Side-chain replacements in a nanobody against a glutaredoxin family protein

The target is a glutaredoxin family protein from Actinomycetes: MSTLLPASAARVQLLVKPGCHLCEDAAATVAQVCGARGEAWEAVDGAAHPDLLERFVDEVPVLFVDGVQRDFWRVDPARLGRLLDAPRP

The starting nanobody, numbered sequentially rather than by an antibody scheme: QVQLQESGGGLVQPGGSLRLSCAASGFTFSDYDMRWYRQAPGEEREFVAFIDDDGDSTNYADSVKGRFTISRDNGKNTLYLQMNSLKPEDTAVYFCVAKYNGLDKSWGQGTQVTVSS

Structure prediction before any mutation:
Amino acid sequence: MSTLLPASAARVQLLVKPGCHLCEDAAATVAQVCGARGEAWEAVDGAAHPDLLERFVDEVPVLFVDGVQRDFWRVDPARLGRLLDAPRP
Amino acid sequence: QVQLQESGGGLVQPGGSLRLSCAASGFTFSDYDMRWYRQAPGEEREFVAFIDDDGDSTNYADSVKGRFTISRDNGKNTLYLQMNSLKPEDTAVYFCVAKYNGLDKSWGQGTQVTVSS
């Protein structure tokens, strides 16, 4: 689990890549939902992690909550909010 | 033994509907997100639809959005694809796949869908 993604204290990680149009909108949604809840989040730069880009080819941006892929391409703010309302595993 | 088995394919006229099923056995189905892919002759396999492990999140290729609906029944270890308003362009072999964090658990063998008048 933790060996897949960079180590992070943040519950929410968003895998992004250079030149990704959908990534800006996804990050804005994550920032809004996390900001409203005081939750930390981070972007995972796919340019620094080519094995992640290969594993998730054609699914970037990828949303992870607590180390598990929950969505890709676009982020549903209501769903992300519900996921964050659940306690950490 | 890990297995995914598709069914429900067939020949249908344009504008028609089909419902595909994918029966899972040999693993804990509810731990995995599920996807449908399709492959037409001479083409690369392409993404069709996604559903997460509890069925709360779905995603679709633009070409099928509004026409196809992915769903799952974790109590029956079965994945579904409801395909409405079918077009000749939807003709392909359809595969289900179970994944966790991008890693393939299993692929089905495929079921043929043919949309032709």
């Amino acid at each position: 689990m933790s060996t897949l993604l960079p180590a992070s204290a943040a519950r929410v990680q968003l895998l992004v890549k250079p030149g990704c149009h959908l990534c800006e909108d996804a990050a804005a949604t994550v920032a809004q939902v996390c900001g409203a809840r005081g939750e930390a989040w981070e972007a995972v730069d796919g340019a620094a992690h080519p094995d992640l880009l290969e594993r998730f080819v054609d699914e970037v941006p990828v949303l992870f909550v607590d180390g598990v892929q929950r969505d890709f391409w676009r982020v549903d703010p209501a769903r992300l909010g519900r996921l964050l309302d659940a306690p950490r595993p | 033994q890990v297995q995914l088995q598709e069914s429900g394919g067939g020949l249908v006229q344009p504008g028609g509907s089909l419902r595909l099923s994918c029966a899972a056995s040999g693993f804990t189905f509810s731990d995995y997100d599920m996807r449908w892919y399709r492959q037409a002759p001479g083409e690369e396999r392409e993404f069709v639809a996604f559903i997460d492990d509890d069925g709360d999140s779905t995603n679709y290729a633009d070409s099928v959005k509004g026409r196809f609906t992915i769903s799952r029944d974790n109590g029956k270890n079965t994945l579904y694809l409801q395909m409405n308003s079918l077009k000749p362009e939807d003709t392909a072999v359809y595969f289900c796949v179970a994944k966790y964090n991008g890693l393939d658990k299993s692929w089905g063998q495929g079921t043929q869908v043919t949309v032709s008048s």

Every structure and change in binding described here is computed, not measured.

Is the nanobody going to bind the target worse after a change of phenylalanine 50 to glutamine in CDR2?

Prediction: Yes, much worse. Binder Phe50 rests against target Phe72, and with glutamine no reliable bound arrangement emerges. A flexible polar amide is probably a poor substitute for ring-to-ring packing. The starting design remains the incumbent, the best so far and the base for the next replacement.

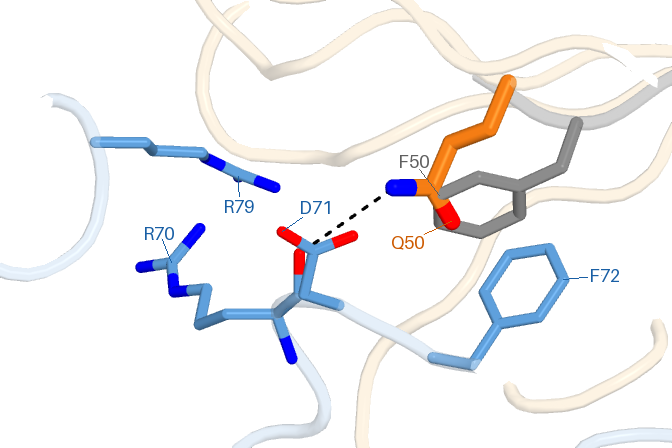
Phenylalanine 50 to glutamine, with the old side chain gray, the new one orange, and target Arg70, Asp71, Phe72 and Arg79 blue. The close-ups each come from a single predicted structure, whose polar contacts are dashed; the description keeps to bonds found in a majority of the models.

Is serine 57 to proline, in CDR2, expected to be affinity-enhancing or affinity-reducing?

Prediction: Strongly reducing. Binder Ser57 hydrogen-bonds to target Asp71 and lies against target Arg79. Proline touches both but cannot donate a hydrogen bond. Neighboring binder Asp56 also trades its packing and salt bridge with Arg79 for a backbone hydrogen bond. These losses plausibly explain the drop, and serine stays.

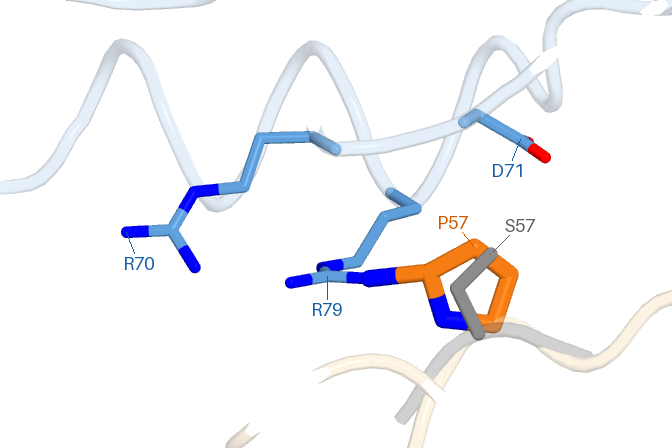
Serine 57 to proline, with target Arg70, Asp71 and Arg79.

Up, down, or flat: binding after arginine 35 to tyrosine in CDR1?

Prediction: Far down. Binder Arg35 forms a salt bridge with target Glu59 and a hydrogen bond with target Gln69. The tyrosine design cannot be placed with confidence, perhaps because a neutral ring cannot supply that charge pairing. The incumbent stands.

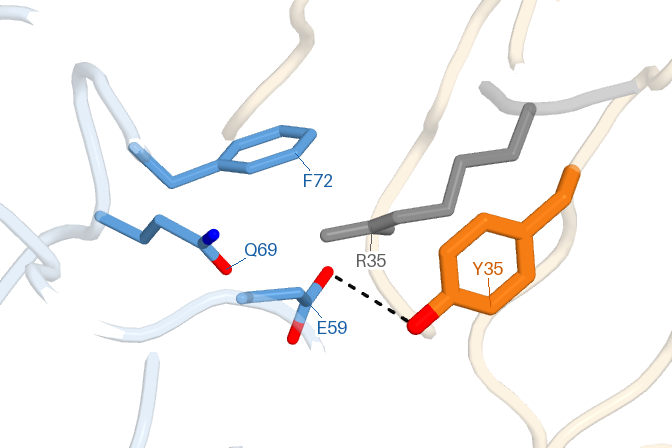
Arginine 35 to tyrosine, with target Glu59, Gln69 and Phe72.

Is a design combining aspartate 53 to glutamate and serine 57 to lysine, both in CDR2, going to bind worse?

Prediction: No, better. Binder Glu53 keeps the salt bridge that aspartate makes with target Arg70. Binder Lys57 lies along target Asp71 and Arg79, turning serine's hydrogen bond to Asp71 into a salt bridge. Binder Asp52 and Asp54 also gain salt bridges to Arg70. Better charge matching is a likely reason, though neither replacement can be credited alone. Both enter the new incumbent.

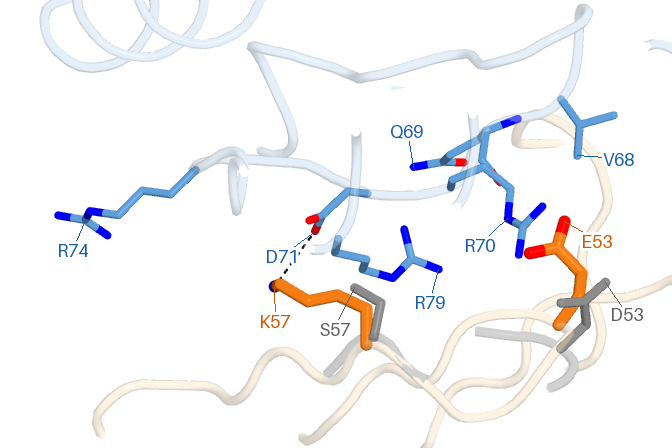
Aspartate 53 to glutamate and serine 57 to lysine, with target residues including Arg70, Asp71 and Arg79.

Are tyrosine 100 to arginine and glycine 102 to arginine, together in CDR3, expected to enhance or reduce affinity?

Prediction: To reduce it greatly. Binder Tyr100 covers target Val68, while binder Gly102 only grazes target Arg55, Phe56 and Gln69. The new design finds no convincing fit. Lost nonpolar packing or added positive charge near Arg55 could be responsible, and neither replacement is kept.

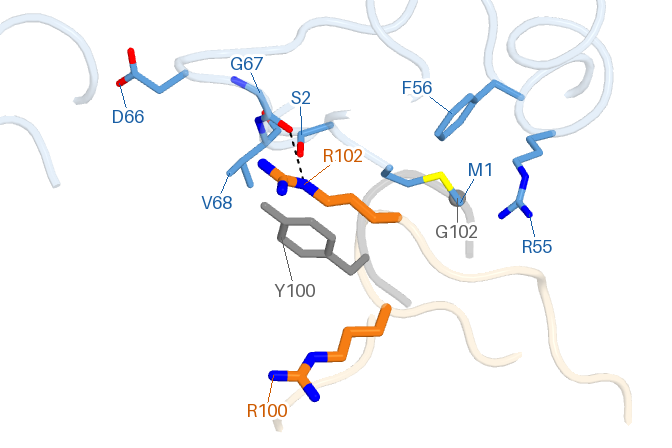
Tyrosine 100 to arginine and glycine 102 to arginine, with target residues including Arg55, Phe56 and Val68.

Does binding go up, go down, or stay flat after asparagine 101 to tryptophan in CDR3?

Prediction: Down, by a lot. Binder Asn101 hydrogen-bonds to the backbone of target Gly67 and Gln69. With tryptophan the complex is uncertain, and a bulky indole seems unlikely to reproduce the small amide's bonding geometry. Asparagine stays.

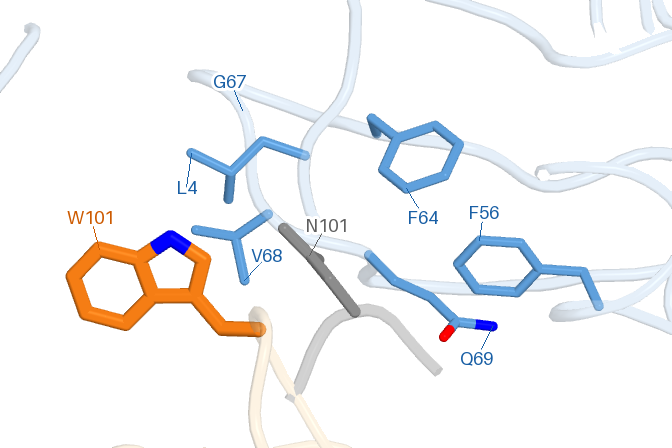
Asparagine 101 to tryptophan, laid onto the incumbent's pose, with target residues including Gly67 and Gln69.

Is a design with asparagine 101 to aspartate and leucine 103 to glutamate, both in CDR3, going to bind worse?

Prediction: Yes, far worse. In the incumbent, Asn101 bonds to the target backbone and Leu103 leans on target Arg55. This design has no dependable placement. Aspartate has asparagine's shape but lacks its hydrogen-bond donor, which may matter, although the pair leaves the cause unresolved. The incumbent is unchanged.

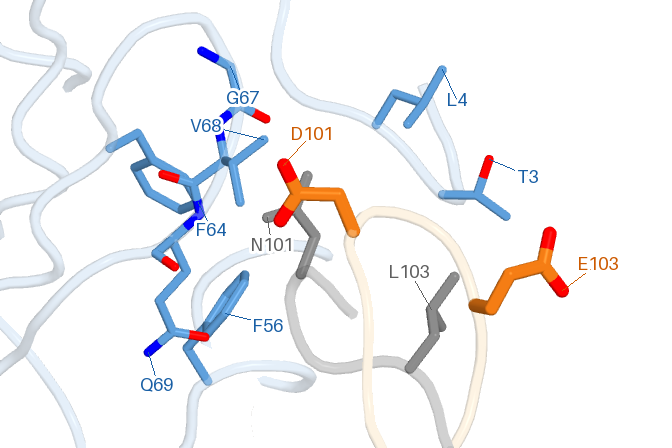
Asparagine 101 to aspartate and leucine 103 to glutamate, laid onto the incumbent's pose, with target residues including Phe56, Gly67 and Gln69.

Is glycine 102 to asparagine, in CDR3, expected to be affinity-enhancing or affinity-reducing?

Prediction: Sharply reducing. Binder Gly102 makes only glancing contact with target Arg55, Phe56 and Gln69, yet asparagine leaves no well-defined complex. The contacts do not explain this; the loop may need glycine's small size or backbone freedom. Glycine is retained.

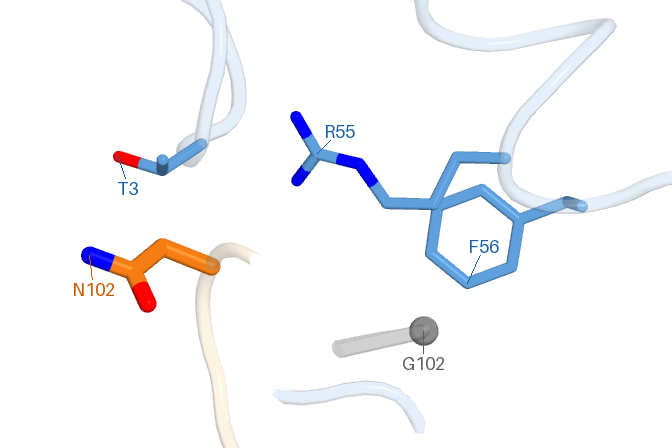
Glycine 102 to asparagine, laid onto the incumbent's pose, with target Thr3, Arg55 and Phe56.

Up, down, or flat: binding after phenylalanine 50 to tyrosine in CDR2?

Prediction: About flat. Binder Tyr50 preserves the ring contact with target Phe72 and adds a hydrogen bond to the backbone of target Arg70. Meanwhile, binder Asn59 loses a hydrogen bond to target Asp71. Gain and loss may cancel, and the incumbent keeps phenylalanine.

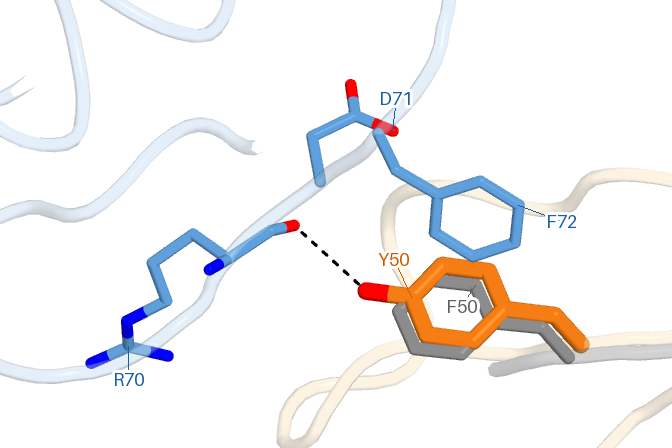
Phenylalanine 50 to tyrosine, with target Arg70, Asp71 and Phe72.

Is the nanobody going to bind worse with phenylalanine 50 to tryptophan?

Prediction: No, better. Where phenylalanine packs against target Phe72, the larger indole spans target Arg70, Asp71 and Phe72. This broader contact appears to outweigh two losses: binder Asp56 no longer packs against target Arg79, and binder Asn59 gives up its hydrogen bond to Asp71. The Trp50 design becomes the incumbent.

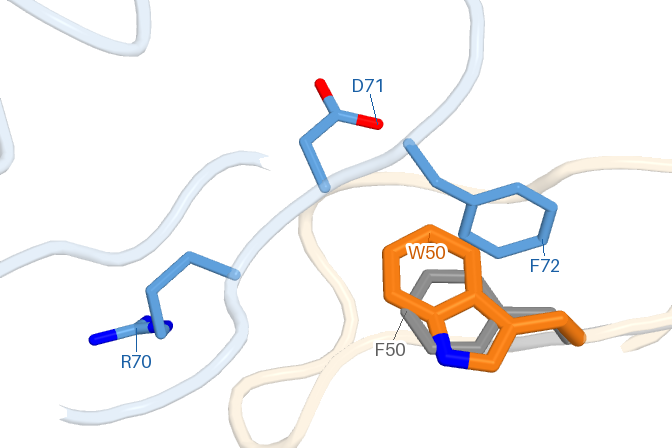
Phenylalanine 50 to tryptophan, with target Arg70, Asp71 and Phe72.

Is tyrosine 100 to phenylalanine, in CDR3, expected to enhance or reduce affinity?

Prediction: To reduce it greatly. Binder Tyr100 sits against target Val68, and removing just its hydroxyl leaves no trustworthy bound structure. Phenylalanine ought to manage similar packing, so this contact does not account for the loss. Tyrosine stays.

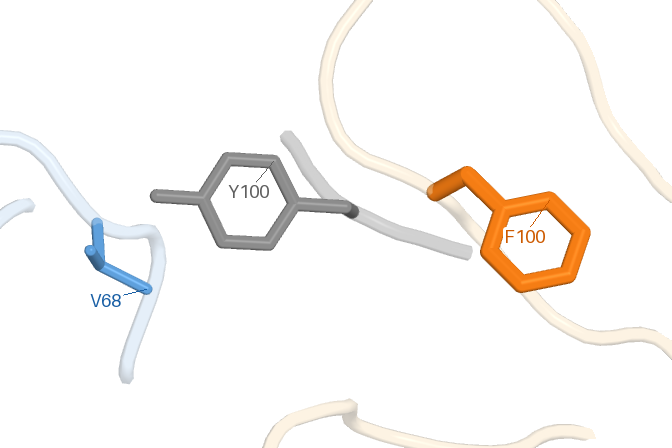
Tyrosine 100 to phenylalanine, laid onto the incumbent's pose, with target Val68.

Is binding up, down, or flat after tryptophan 50 to arginine in CDR2?

Prediction: Far down. Binder Arg50 still touches target Phe72, and exchanges tryptophan's other packing for a hydrogen bond to the target's Arg70 backbone and a salt bridge with its Asp71. However, binder Arg35 loses its hydrogen bond to target Gln69, and binder Asp54 its salt bridge to Arg70. The new polar contacts apparently cannot repay those losses and the missing ring. Tryptophan is kept.

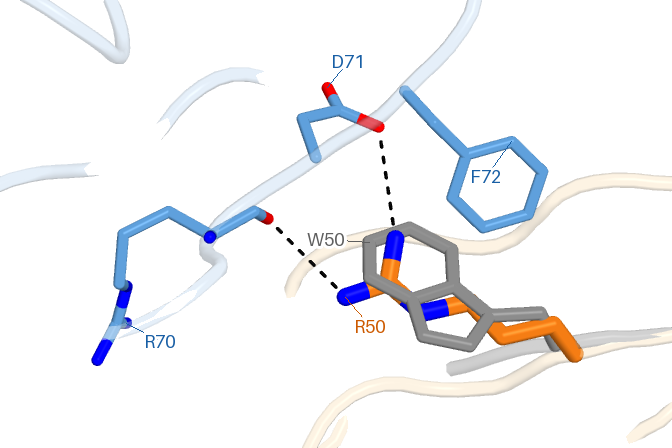
Tryptophan 50 to arginine, with target Arg70, Asp71 and Phe72.

Is the design with asparagine 101 to phenylalanine, in CDR3, going to bind worse?

Prediction: Yes, much worse. The incumbent's Asn101 touches target Phe64 and bonds to the backbone of target Gly67 and Gln69, whereas phenylalanine holds no consistent contact. Binder Trp50 and Tyr100 also lose their packing with target Asp71 and Val68, respectively, and binder Asp54 loses its salt bridge to target Arg70. This suggests that the amide anchors more than its own loop. The incumbent holds.

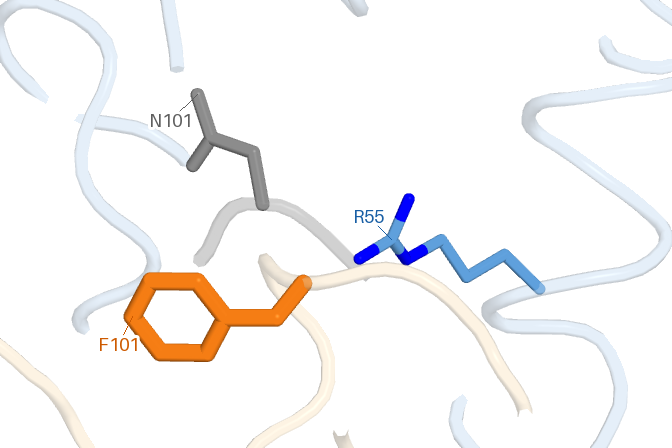
Asparagine 101 to phenylalanine, with the incumbent laid onto the new pose and target Arg55 drawn.

Is arginine 35 to phenylalanine, in CDR1, expected to be affinity-enhancing or affinity-reducing?

Prediction: Heavily reducing. Arginine's links to target Glu59 and Gln69 disappear, and the nanobody shifts, with its Phe35 against target Trp73 and Arg74. Binder Trp50 slips off target Arg70 and Asp71, and binder Glu53 loses its salt bridge to Arg70. Arg35, which stays, thus seems to help orient the whole nanobody.

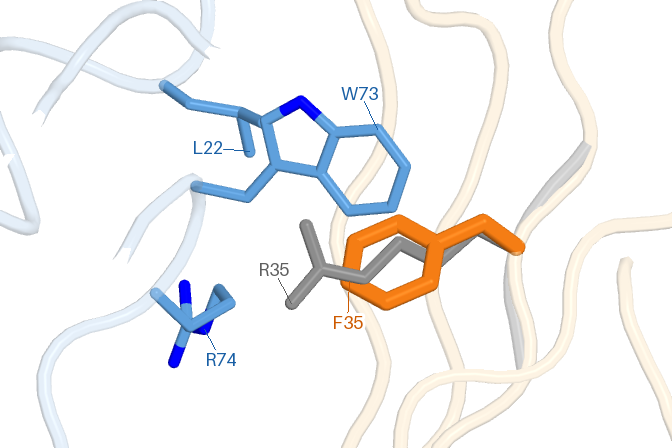
Arginine 35 to phenylalanine, with the incumbent laid onto the new pose and target Leu22, Trp73 and Arg74 drawn.

Up, down, or flat: binding after arginine 35 to asparagine in CDR1 plus leucine 103 to arginine in CDR3?

Prediction: Steeply down. No credible complex emerges. Asparagine is neutral and probably too short to take over arginine's bonds to target Glu59 and Gln69, while binder Arg103 may repel target Arg55, against which leucine rests. The two effects cannot be separated here, and both replacements are dropped.

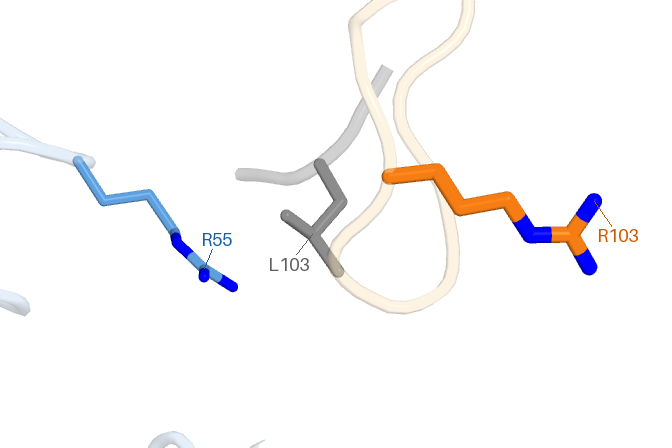
Leucine 103 to arginine, laid onto the incumbent's pose, with target Arg55.

Is the nanobody going to bind worse with tryptophan 50 to leucine in CDR2?

Prediction: Yes, far worse. Without the indole across target Arg70, Asp71 and Phe72, the nanobody's position is unresolved. Leucine joins glutamine and arginine in faring poorly, suggesting that this patch needs a flat aromatic face and that hydrophobicity alone is insufficient. Tryptophan remains.

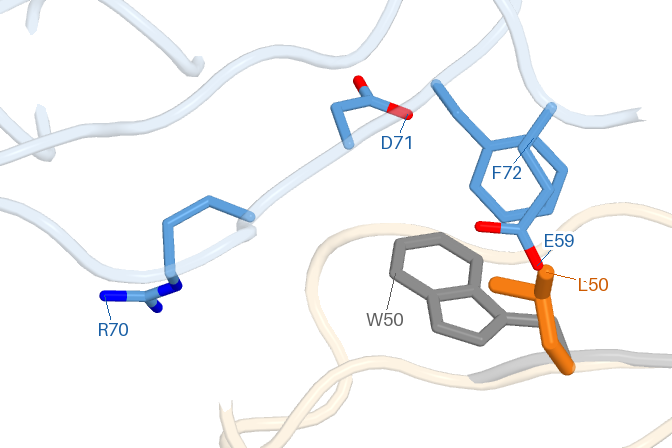
Tryptophan 50 to leucine, laid onto the incumbent's pose, with target Glu59, Arg70, Asp71 and Phe72.

Is glycine 102 to tyrosine, in CDR3, expected to enhance or reduce affinity?

Prediction: To reduce it severely. Glycine merely brushes target Arg55, Phe56 and Gln69, but the tyrosine design has no reliable fit. As with asparagine here, crowding or backbone strain is a possible cause. The incumbent stands.

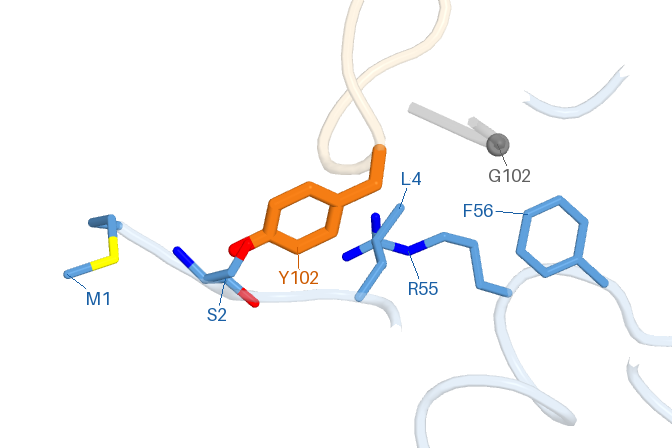
Glycine 102 to tyrosine, laid onto the incumbent's pose, with target residues including Leu4, Arg55 and Phe56.

Up, down, or flat: binding after leucine 103 to glutamate alone, in CDR3?

Prediction: Up. Leucine only rests against target Arg55, whereas glutamate forms a salt bridge with it, the likely source of the gain. Elsewhere, binder Glu53 gains packing against target Arg70, binder Asp54 a salt bridge to target Arg79, and binder Lys57 a hydrogen bond to the backbone of target Arg74. Glu103 joins the incumbent, and its earlier failure alongside binder Asp101 now points toward the aspartate.

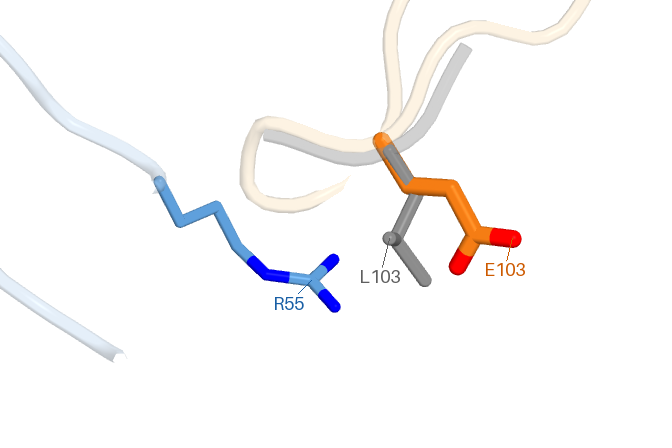
Leucine 103 to glutamate, with target Arg55.

The best design overall carries phenylalanine 50 to tryptophan, aspartate 53 to glutamate, serine 57 to lysine and leucine 103 to glutamate. It is predicted to bind far better than the starting nanobody, with a confidently modelled interface.

Its sequence is: QVQLQESGGGLVQPGGSLRLSCAASGFTFSDYDMRWYRQAPGEEREFVAWIDEDGDKTNYADSVKGRFTISRDNGKNTLYLQMNSLKPEDTAVYFCVAKYNGEDKSWGQGTQVTVSS

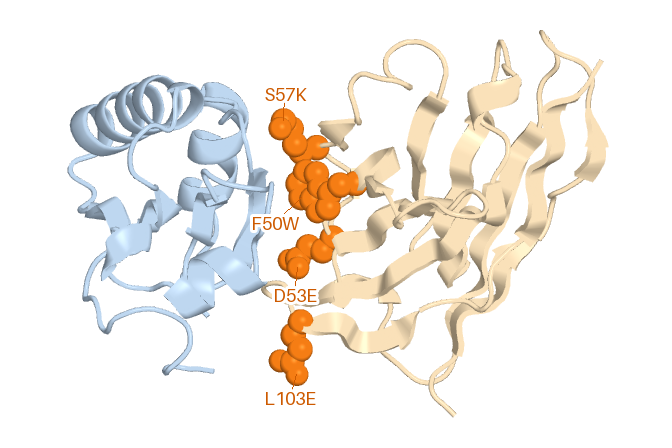
The whole final complex, with the target pale blue, the binder pale orange, and side chains that differ from the start as orange spheres.

Against this target, the predictions favor aromatic packing surrounded by matched charges. Binder position 50 needs an aromatic ring, with tryptophan the best of those tried, lying across target Arg70, Asp71 and Phe72. Beside it, the binder's framework Phe47 and CDR2 Asn59, neither tested by replacement, cover target Phe72 and Trp73. Acidic side chains at binder positions 52 to 54 meet target Arg70 and Arg79. Binder Arg35 pairs with target Glu59, binder Lys57 with target Asp71, and binder Glu103 with target Arg55.

In CDR3, the predictions favor keeping Tyr100, hydroxyl included, against target Val68, the Asn101 amide against the backbone of target Gly67 and Gln69, and glycine at 102. The binder changes they disfavor are losing Arg35, a nonaromatic residue at 50, proline at 57, a bulky ring or probably an acid at 101, and added bulk at 102.